# Minibinder mutations at the interface with Lon protease

The target is Lon protease from Alteromonadaceae, possibly a single domain of it.

Target sequence: MITLPLFPLSAHILPHGRMALRIFEPRYVRMVKNACATQTGFGICMLNAKGDKERNEHIHAVGTHVKVIDFDLLDDGLLGITVEGDKCFNIEQVVTEHDGLRIGQCTWSEVWQPEEKIDSSLVRQRLMEIFNKYPEIKELYPQPLFEDPLWVVYRWLELLPVSAEKKQQLMIQRDYVKTVEYLTQLVK

Starting binder sequence: MFFFDFFFDGDLTAENLERSKEKFEKEMKEFEKLYGEDSQESRFFRQEFKFFERQFRILRDLLNS

The predicted pose of the binder on its target:
């Protein structure tokens, strides 16, 4: 059981994924400062738009622990950060602190099991083309791991504009083979 | 391709992708009405929509290539 402050977003981040964030609210500024000072990171989890906020049902159960890898004080005084995913986790219980920051009691999720015999070369090639076409994505990854098929699959899953419910199901199932088969058909 | 039903409500086409984007934008606007357009929660949701809008654009371009 681990304790994580929670940052709910509709965006998806997975292990070794990176995301630039603008931090607006004092509770999240406090969270980020504490995470940097203690080197403990925080949890990004997905919003459940249909959930009861007062019962913490507005947060889906699977999230990703992240660490702050860069930060900048923006011209308007807001905090800009870049985060990198570490491990996925399951939320078992949520409590809310005095300023509204949610704190999760969490367990680590099992890691996906890639199958080397499944050909993912087209999926890798298409991801490389996207990185070259979209500098804002490429700039996040000075050392991309295109030769790691699980890394490639994760970057594709982050790009999929599907519901949080579907992404939660995918993360619970962790079916590498079916995911590569789907991505291969998608990118042909 | 039967795997597209797992990720989307229907075949993965540019039309269905645009329909999914429109549904997401509608949900964001409903959320803004419930929590106030200037609330911190609504500001975060708008930031997230901008991120998803970019992803929709990338996938649309892929489907048209």
């Amino acid at each position: 059981m681990i304790t994580l402050p929670l940052f709910p977003l509709s965006a998806h981040i997975l292990p070794h994924g990176r995301m630039a964030l603008r931090i607006f609210e004092p509770r999240y500024v406090r969270m980020v400062k504490n995470a940097c000072a203690t080197q403990t990171g925080f949890g990004i989890c997905m919003l459940n738009a249909k959930g009861d906020k007062e019962r913490n049902e507005h947060i889906h159960a699977v999230g990703t622990h992240v660490k702050v890898i860069d930060f900048d004080l923006l011209d308007d005084g807001l905090l800009g950060i870049t985060v990198e995913g570490d491990k996925c986790f399951n939320i078992e219980q949520v409590v809310t602190e005095h300023d509204g920051l949610r704190i999760g009691q969490c367990t680590w999720s099992e890691v996906w099991q890639p199958e080397e015999k499944i050909d993912s070369s087209l999926v890798r090639q298409r991801l490389m083309e996207i990185f070259n076409k979209y500098p804002e994505i490429k700039e996040l990854y000075p050392q991309p791991l295109f030769e790691d098929p699980l890394w490639v699959v994760y970057r594709w899953l982050e790009l999929l504009p599907v519901s949080a419910e579907k992404k939660q199901q995918l993360m619970i199932q962790r079916d590498y083979v079916k995911t590569v088969e789907y991505l291969t058909q998608l990118v042909k | 391709m039967f795997f597209f039903d797992f990720f989307f409500d229907g075949d993965l086409t540019a039309e269905n992708l645009e329909r999914s984007k429109e549904k997401f934008e509608k949900e964001m606007k409903e959320f803004e009405k419930l929590y106030g357009e200037d609330s911190q929660e609504s500001r975060f949701f708008r930031q997230e929509f901008k991120f998803f809008e970019r992803q929709f654009r990338i996938l649309r371009d892929l489907l048209n290539s």

All structures and binding effects described here are computed predictions, not experimental measurements.

## The binder's second helix

Trial 1 introduces Q40→Y, and the predicted consequence for complex formation is a large gain. The starting binder has no reliably modelled position on the target. With tyrosine in its second helix, it settles into place, with Y40 against target F24, E25 and P26. The ring probably offers the phenylalanine and proline a broad nonpolar face that glutamine lacks. This variant becomes the parent, the best design so far and the basis for further mutations.

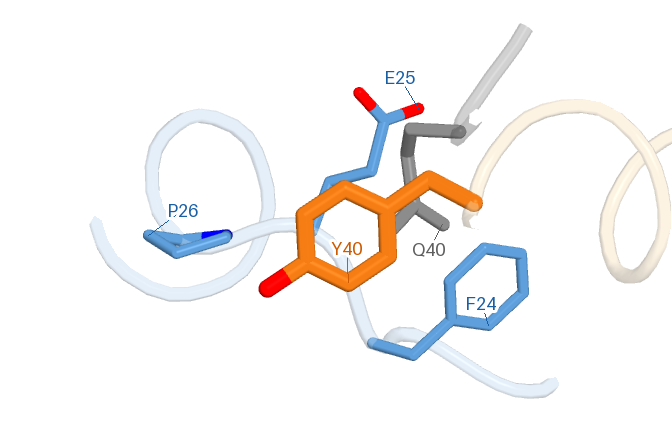
Q40→Y beside target F24, E25 and P26, with the old side chain in gray, the new one in orange and target residues in blue. Each close-up shows one of several predicted models, with close polar atoms joined by dashes; only those that persist from model to model count as bonds in the text.

In trial 2, E48→N is set against the parent, and its predicted binding is indistinguishable. Glutamate touches target L9 and S10 and hydrogen-bonds to S10 and the A11 backbone. The shorter asparagine retains only S10, including a bond to its backbone, which seems to suffice. The parent is kept.

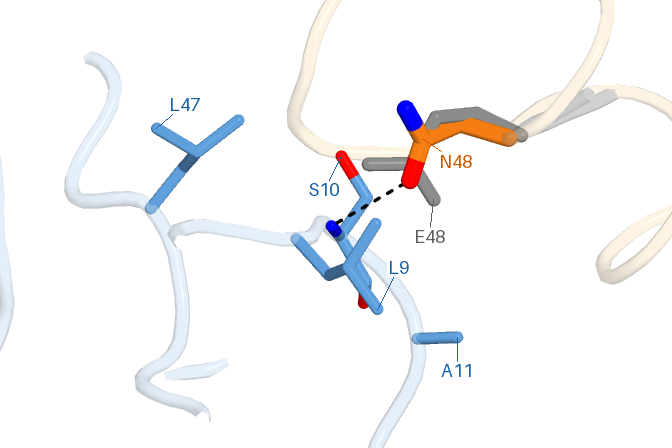
E48→N with target L9, S10, A11 and L47.

Trial 3 makes Q47→S, and the modelled hold on the target is looser. Glutamine rests against target L21 and hydrogen-bonds to the R22 backbone, whereas serine only grazes R22 and is probably too short to make that bond. Binder F52 gains target A11, but Y40 loses target P26 and E48 loses target L9 and A11. The mutation is dropped.

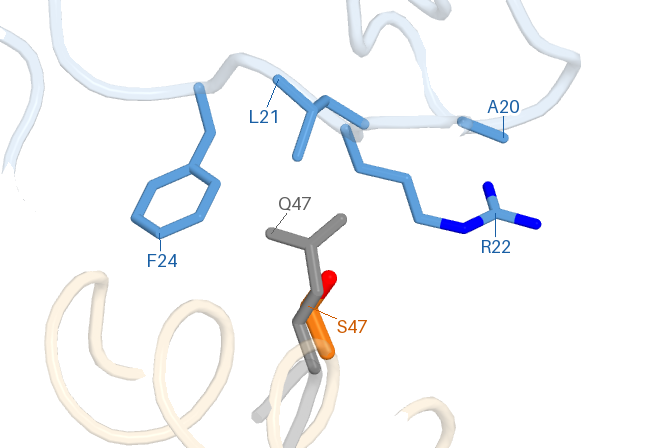
Q47→S with target A20, L21, R22 and F24.

## The binder's N-terminal loop

If F3→L is introduced, as in trial 4, the predicted verdict for binding is no change. Phenylalanine lies against target L47, A49 and K53, and leucine reaches only L47. The ring's wider coverage apparently adds little, and the parent stands.

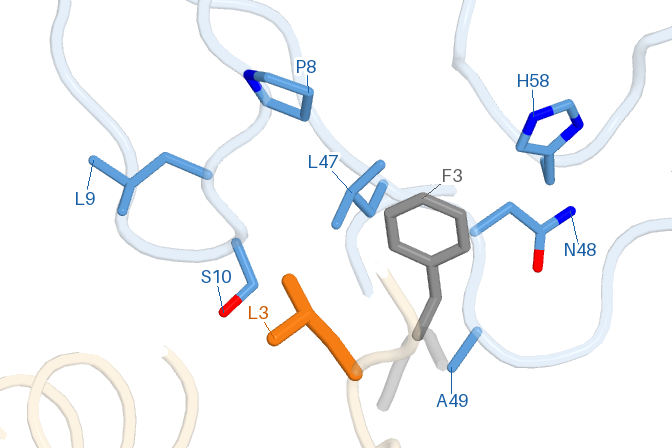
F3→L with nearby target residues, including L47, N48 and A49.

Trial 5, F3→H, makes no difference to predicted complex formation. The more polar histidine gives up target L47, A49 and K53 and finds no lasting partner. New contacts between binder F4 and target L170, and between binder F52 and target P161, may compensate. The parent is unchanged.

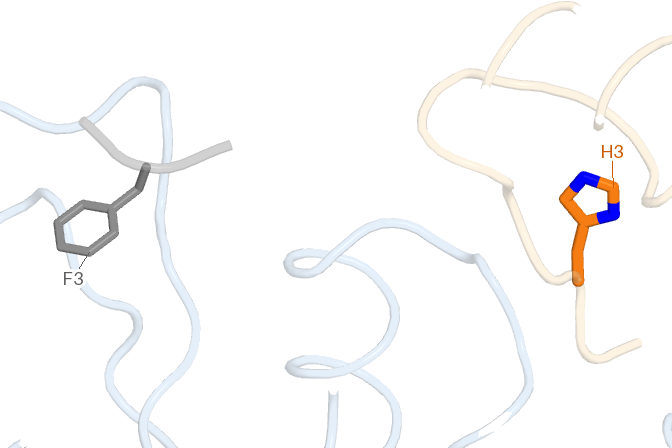
F3→H with the old binder laid onto the new pose and no target residue near enough to draw.

In trial 6, the F6→Q variant is computed to bind about as well as the parent. Phenylalanine touches target S10, while glutamine makes no persistent contact. A ring against a small polar residue probably buries little nonpolar surface, so little is lost. The parent remains.

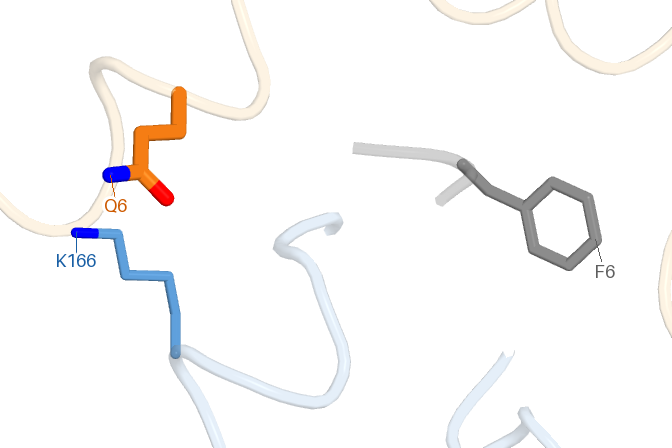
F6→Q near target K166, with the old binder laid onto the new pose.

Trial 7 makes F3→G, and the predicted hold is neither firmer nor looser. Removing the side chain removes its contacts with target L47, A49 and K53. Together with the leucine and histidine results, this suggests that the parent depends little on position 3. Glycine is not adopted.

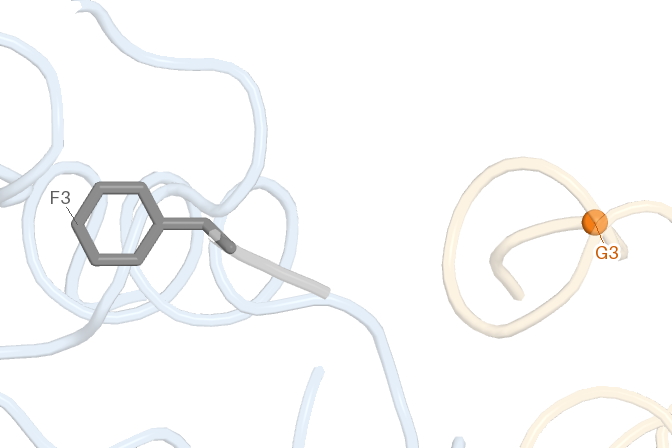
F3→G with the old binder laid onto the new pose and no target residue within drawing range.

## The helix face from target F24 to P161

With Q55→V in trial 8, the computed verdict is impaired binding. Glutamine touches target L159 and hydrogen-bonds to the backbone of E158 and L159. Valine keeps the nonpolar contact but has no polar group for those bonds, the likely source of the loss. Binder F51 also leaves target M19 and L21, while binder F52 and D61 gain target A11 and Y134, respectively. The parent keeps Q55.

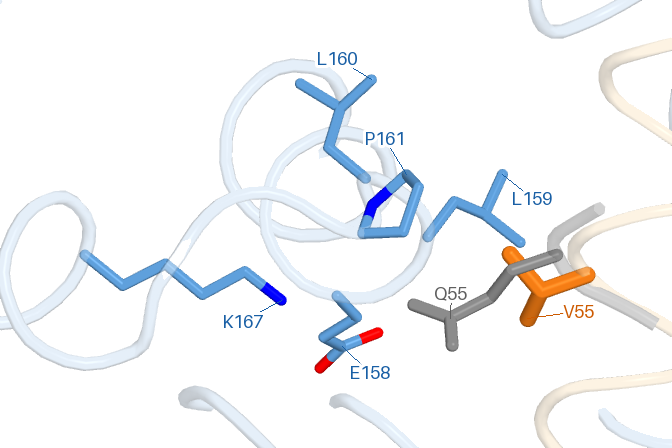
Q55→V with target E158, L159, L160, P161 and K167.

Trial 9 introduces R43→Y, and the predicted consequence is a large loss. Arginine lies against target F24, but with tyrosine the binder no longer has a dependable placement. A rigid ring may fit poorly where a flexible chain can bend alongside F24, although there are no reliable new contacts to confirm this. R43 stays.

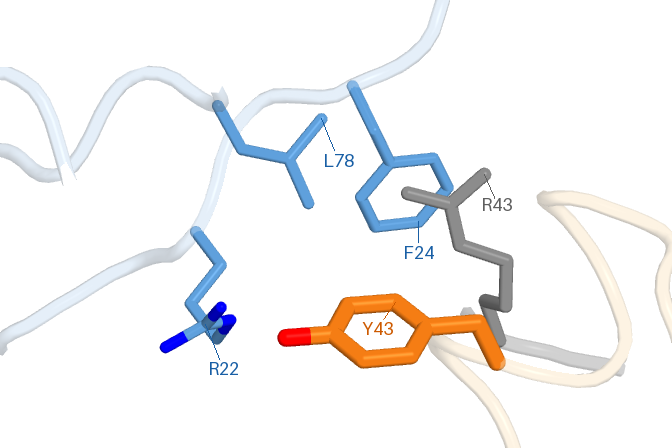
R43→Y laid onto the parent's pose, with target R22, F24 and L78.

Trial 10 sets F3→Y, Q47→L and F52→R together against the parent, and predicted binding is inferior. Y3 only brushes target A49, and L47 of the binder only brushes target R22 and F24. R52 trades a marginal contact with target P161 for hydrogen bonds to target S10. Leucine, like serine earlier, loses the bond to the R22 backbone, a plausible cause that this combination cannot isolate. None of the mutations is kept.

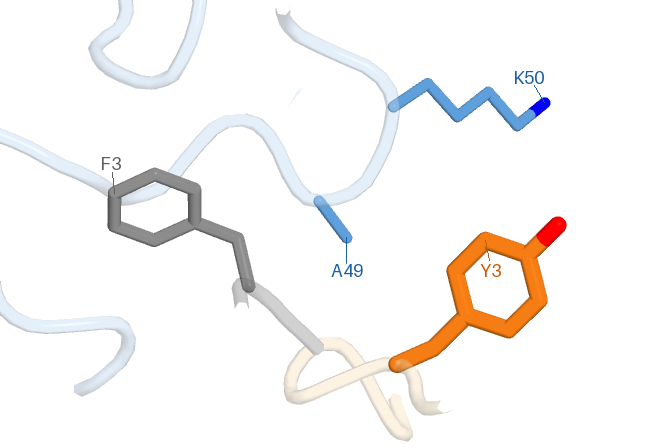
F3→Y near target A49 and K50, with the old binder laid onto the new pose.

Trial 11 makes L59→I, and the modelled hold is firmer. Both side chains rest on target P161, and binder Q55 loses its hydrogen bond to the target L159 backbone, so the contacts do not explain the gain. Isoleucine, which branches closer to the backbone, may simply fit this nonpolar surface better. The variant becomes the parent.

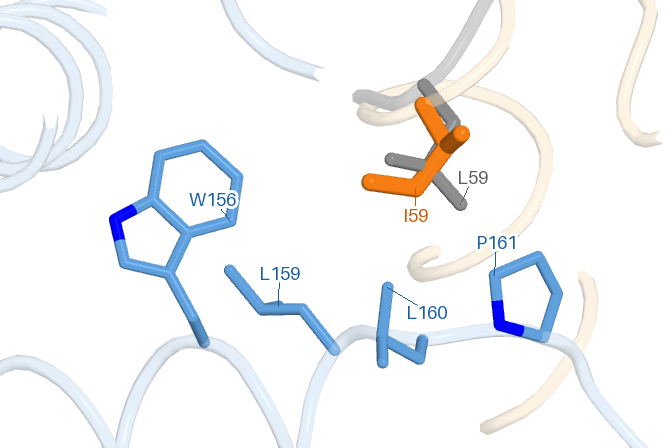
L59→I with target W156, L159, L160 and P161.

## Loop and helix contacts across the interface

If F4→M is introduced, as in trial 12, no change in binding is expected. Phenylalanine scarcely reaches target A49, whereas the flexible methionine lies along target L47, N48 and A49. Binder F56 meanwhile loses target P161, which may offset the added contact. The parent is retained.

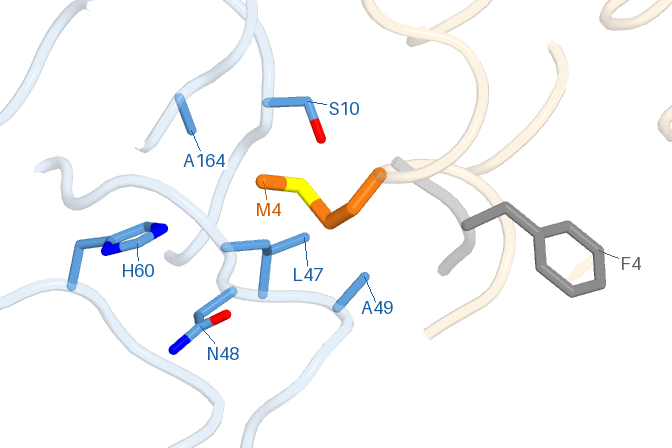
F4→M with nearby target residues, including L47, N48 and A49.

Trial 13 combines R43→E, F51→V and R54→H, and the predicted result is a loss in complex formation. E43 stays against target F24 and adds a salt bridge to target R22. H54 stays against target E136 and I137 and adds a hydrogen bond to E136. V51, however, keeps only A11 of the target patch that phenylalanine covers, giving up M19 and L21. Binder E48 and F56 also lose target L9 and P161, respectively. The smaller side chain at 51 is a likely contributor, though it is not tested alone. All three are discarded.

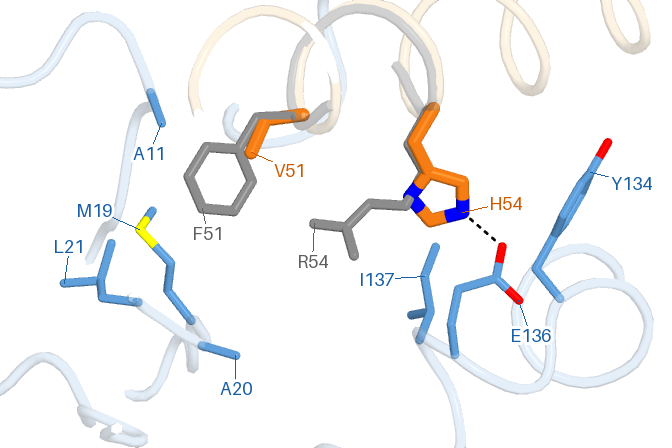
F51→V and R54→H with target residues including A11, M19, L21, E136 and I137.

In trial 14, a variant carrying F3→M, F8→I and L62→V is compared with the parent, and its computed binding is superior. M3 rests on target L47, which phenylalanine only skims in this parent. F8 likewise skims target P161 to S163, whereas I8 sits against P161 and forms a backbone-to-backbone hydrogen bond with it. V62 keeps leucine's contacts with target W156 and V187.

Elsewhere, binder D5, F7 and F52 gain target A49, M46 and P161, respectively. Binder L17 and F56 lose P161, and R57 loses target Y134. A better-seated loop may underlie the gain, but no single mutation can be credited. All three pass into the new parent.

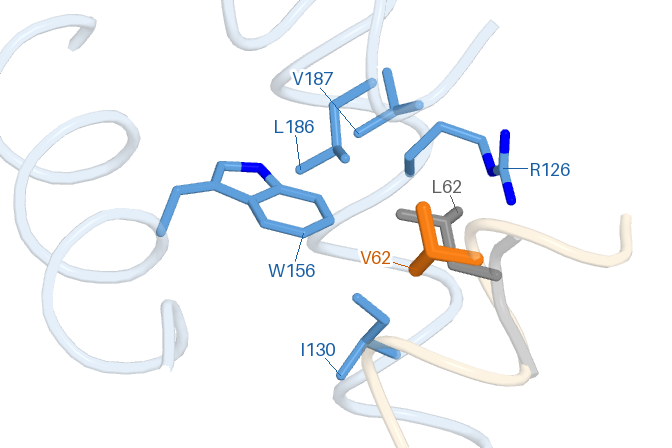
L62→V with target R126, I130, W156, L186 and V187.

Trial 15 makes M1→N, F6→K and S65→H, and the predicted hold is looser. The polar replacements at 1 and 6 lose faint contacts with target K53 and with target S10 and P161, respectively. H65 touches target R126 but lacks serine's hydrogen bond to it. Binder L17 and I59 gain target P161, while D5, F7 and I8 lose their packing with target A49, M46 and P161. Either the disturbed loop or the missing bond could be responsible. The parent stands.

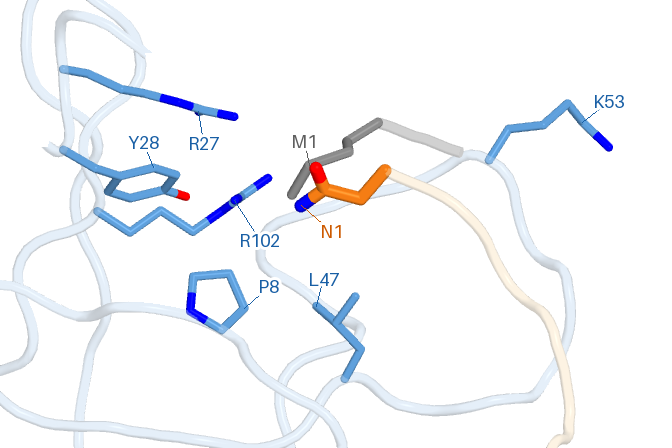
M1→N with target P8, R27, Y28, L47, K53 and R102.

When M1→E, L17→F and Q55→V are introduced in trial 16, the predicted verdict is a large impairment. Methionine only grazes target K53, whereas E1 touches target P8, hydrogen-bonds to Y28 and H58, and forms a salt bridge with R102. F17, in the first helix, loses leucine's faint contact with target P161. V55 stays against target L159 and P161 but cannot bond to the E158 backbone. Binder D5 shifts from target A49 to S163 and A164, and binder F7 and F52 lose target M46 and P161. Q55→V is unfavorable alone and probably contributes here, and the new bonds at E1 do not rescue the combination. It is dropped.

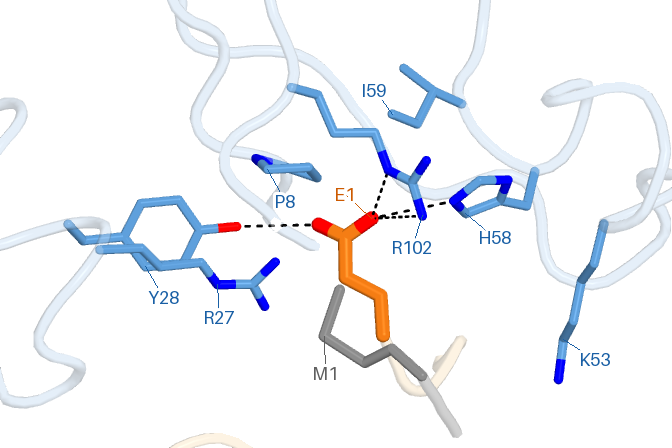
M1→E with nearby target residues, including P8, Y28, H58 and R102.

## Target S10 and the binder's N terminus

Trial 17 revisits E48→N in the current parent, and the predicted consequence for complex formation is a gain. As before, asparagine keeps the contact and backbone hydrogen bond with target S10 and gives up L9 and A11. This time binder M3 gains target K53 and binder F4 and D5 gain target L47, although I8 loses its packing with target P161. The mutation is neutral in trial 2, so its benefit appears to depend on the intervening changes, perhaps because the shorter side chain lets the altered loop settle. It is carried forward.

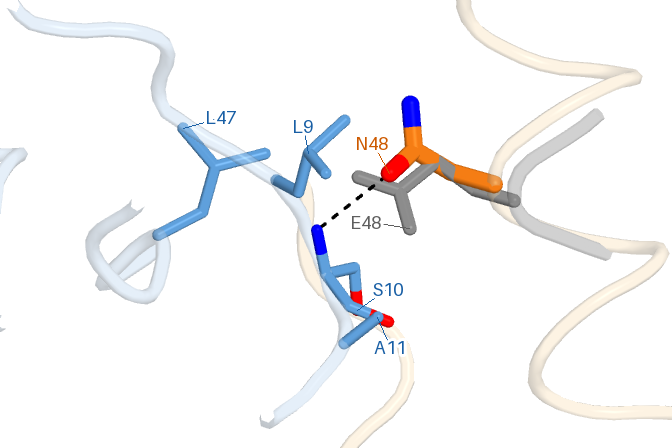
E48→N in the later parent, with target L9, S10, A11 and L47.

In trial 18, F2→K is set against the parent, and predicted binding is indistinguishable. Neither side chain makes a lasting contact with the target, which probably explains the tolerance of a charge here. Binder F7 loses target P161 without evident cost, and the parent is kept.

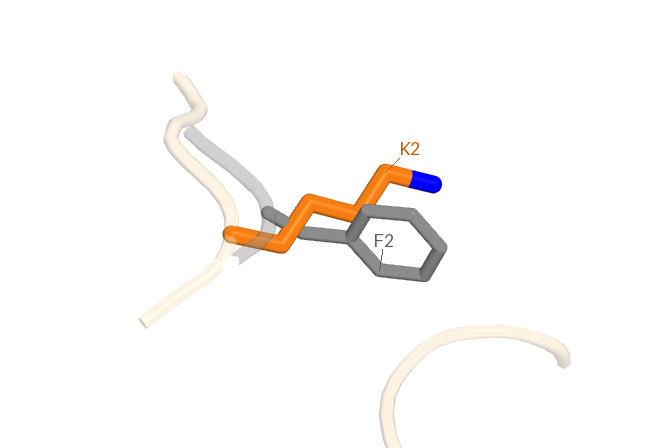
F2→K, with no target residue close enough to be drawn.

## The resulting interface

The best design is the variant from trial 17, carrying F3→M, F8→I, Q40→Y, E48→N, L59→I and L62→V. Its interface is modelled with confidence, and its predicted binding is far better than that of the starting design.

Final binder sequence: MFMFDFFIDGDLTAENLERSKEKFEKEMKEFEKLYGEDSYESRFFRQNFKFFERQFRIIRDVLNS

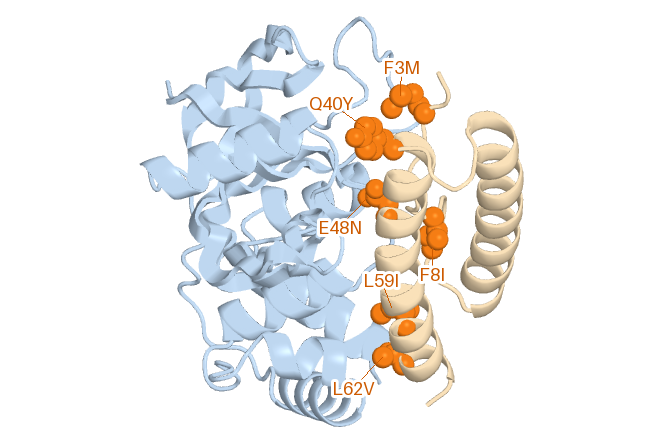
The whole final complex, with the target in pale blue, the binder in pale orange and side chains that differ from the start as orange spheres.

The predictions favor a binder whose second helix carries most of the interface. Tyrosine at 40, against target F24 to P26, gives the largest gain. Large nonpolar side chains appear to suit 44, near target L9 and F24, and 51, over target A11, M19 and L21. Branched aliphatic residues at 58, 59 and 62 cover the surface around target I130, W156, L159 and V187, although only 59 is tested alone.

Between these patches, the predictions favor amides that reach the target backbone: binder Q47 to R22, Q55 to E158 and, in the later design, N48 to S10. Binder R57 and D61 add salt bridges to target E136 and K133, though neither is varied. In the N-terminal loop, binder F7 and I8 lie along the target stretch that begins at P161, while positions 2, 3, 4 and 6 tolerate the single substitutions tried.

The predictions argue against tyrosine at 43, against replacing the glutamines at 47 and 55 with short or nonpolar side chains and, less certainly, against shrinking F51. They also caution against choosing a variant for its new contacts alone, since added salt bridges and hydrogen bonds repeatedly accompany weaker predicted binding.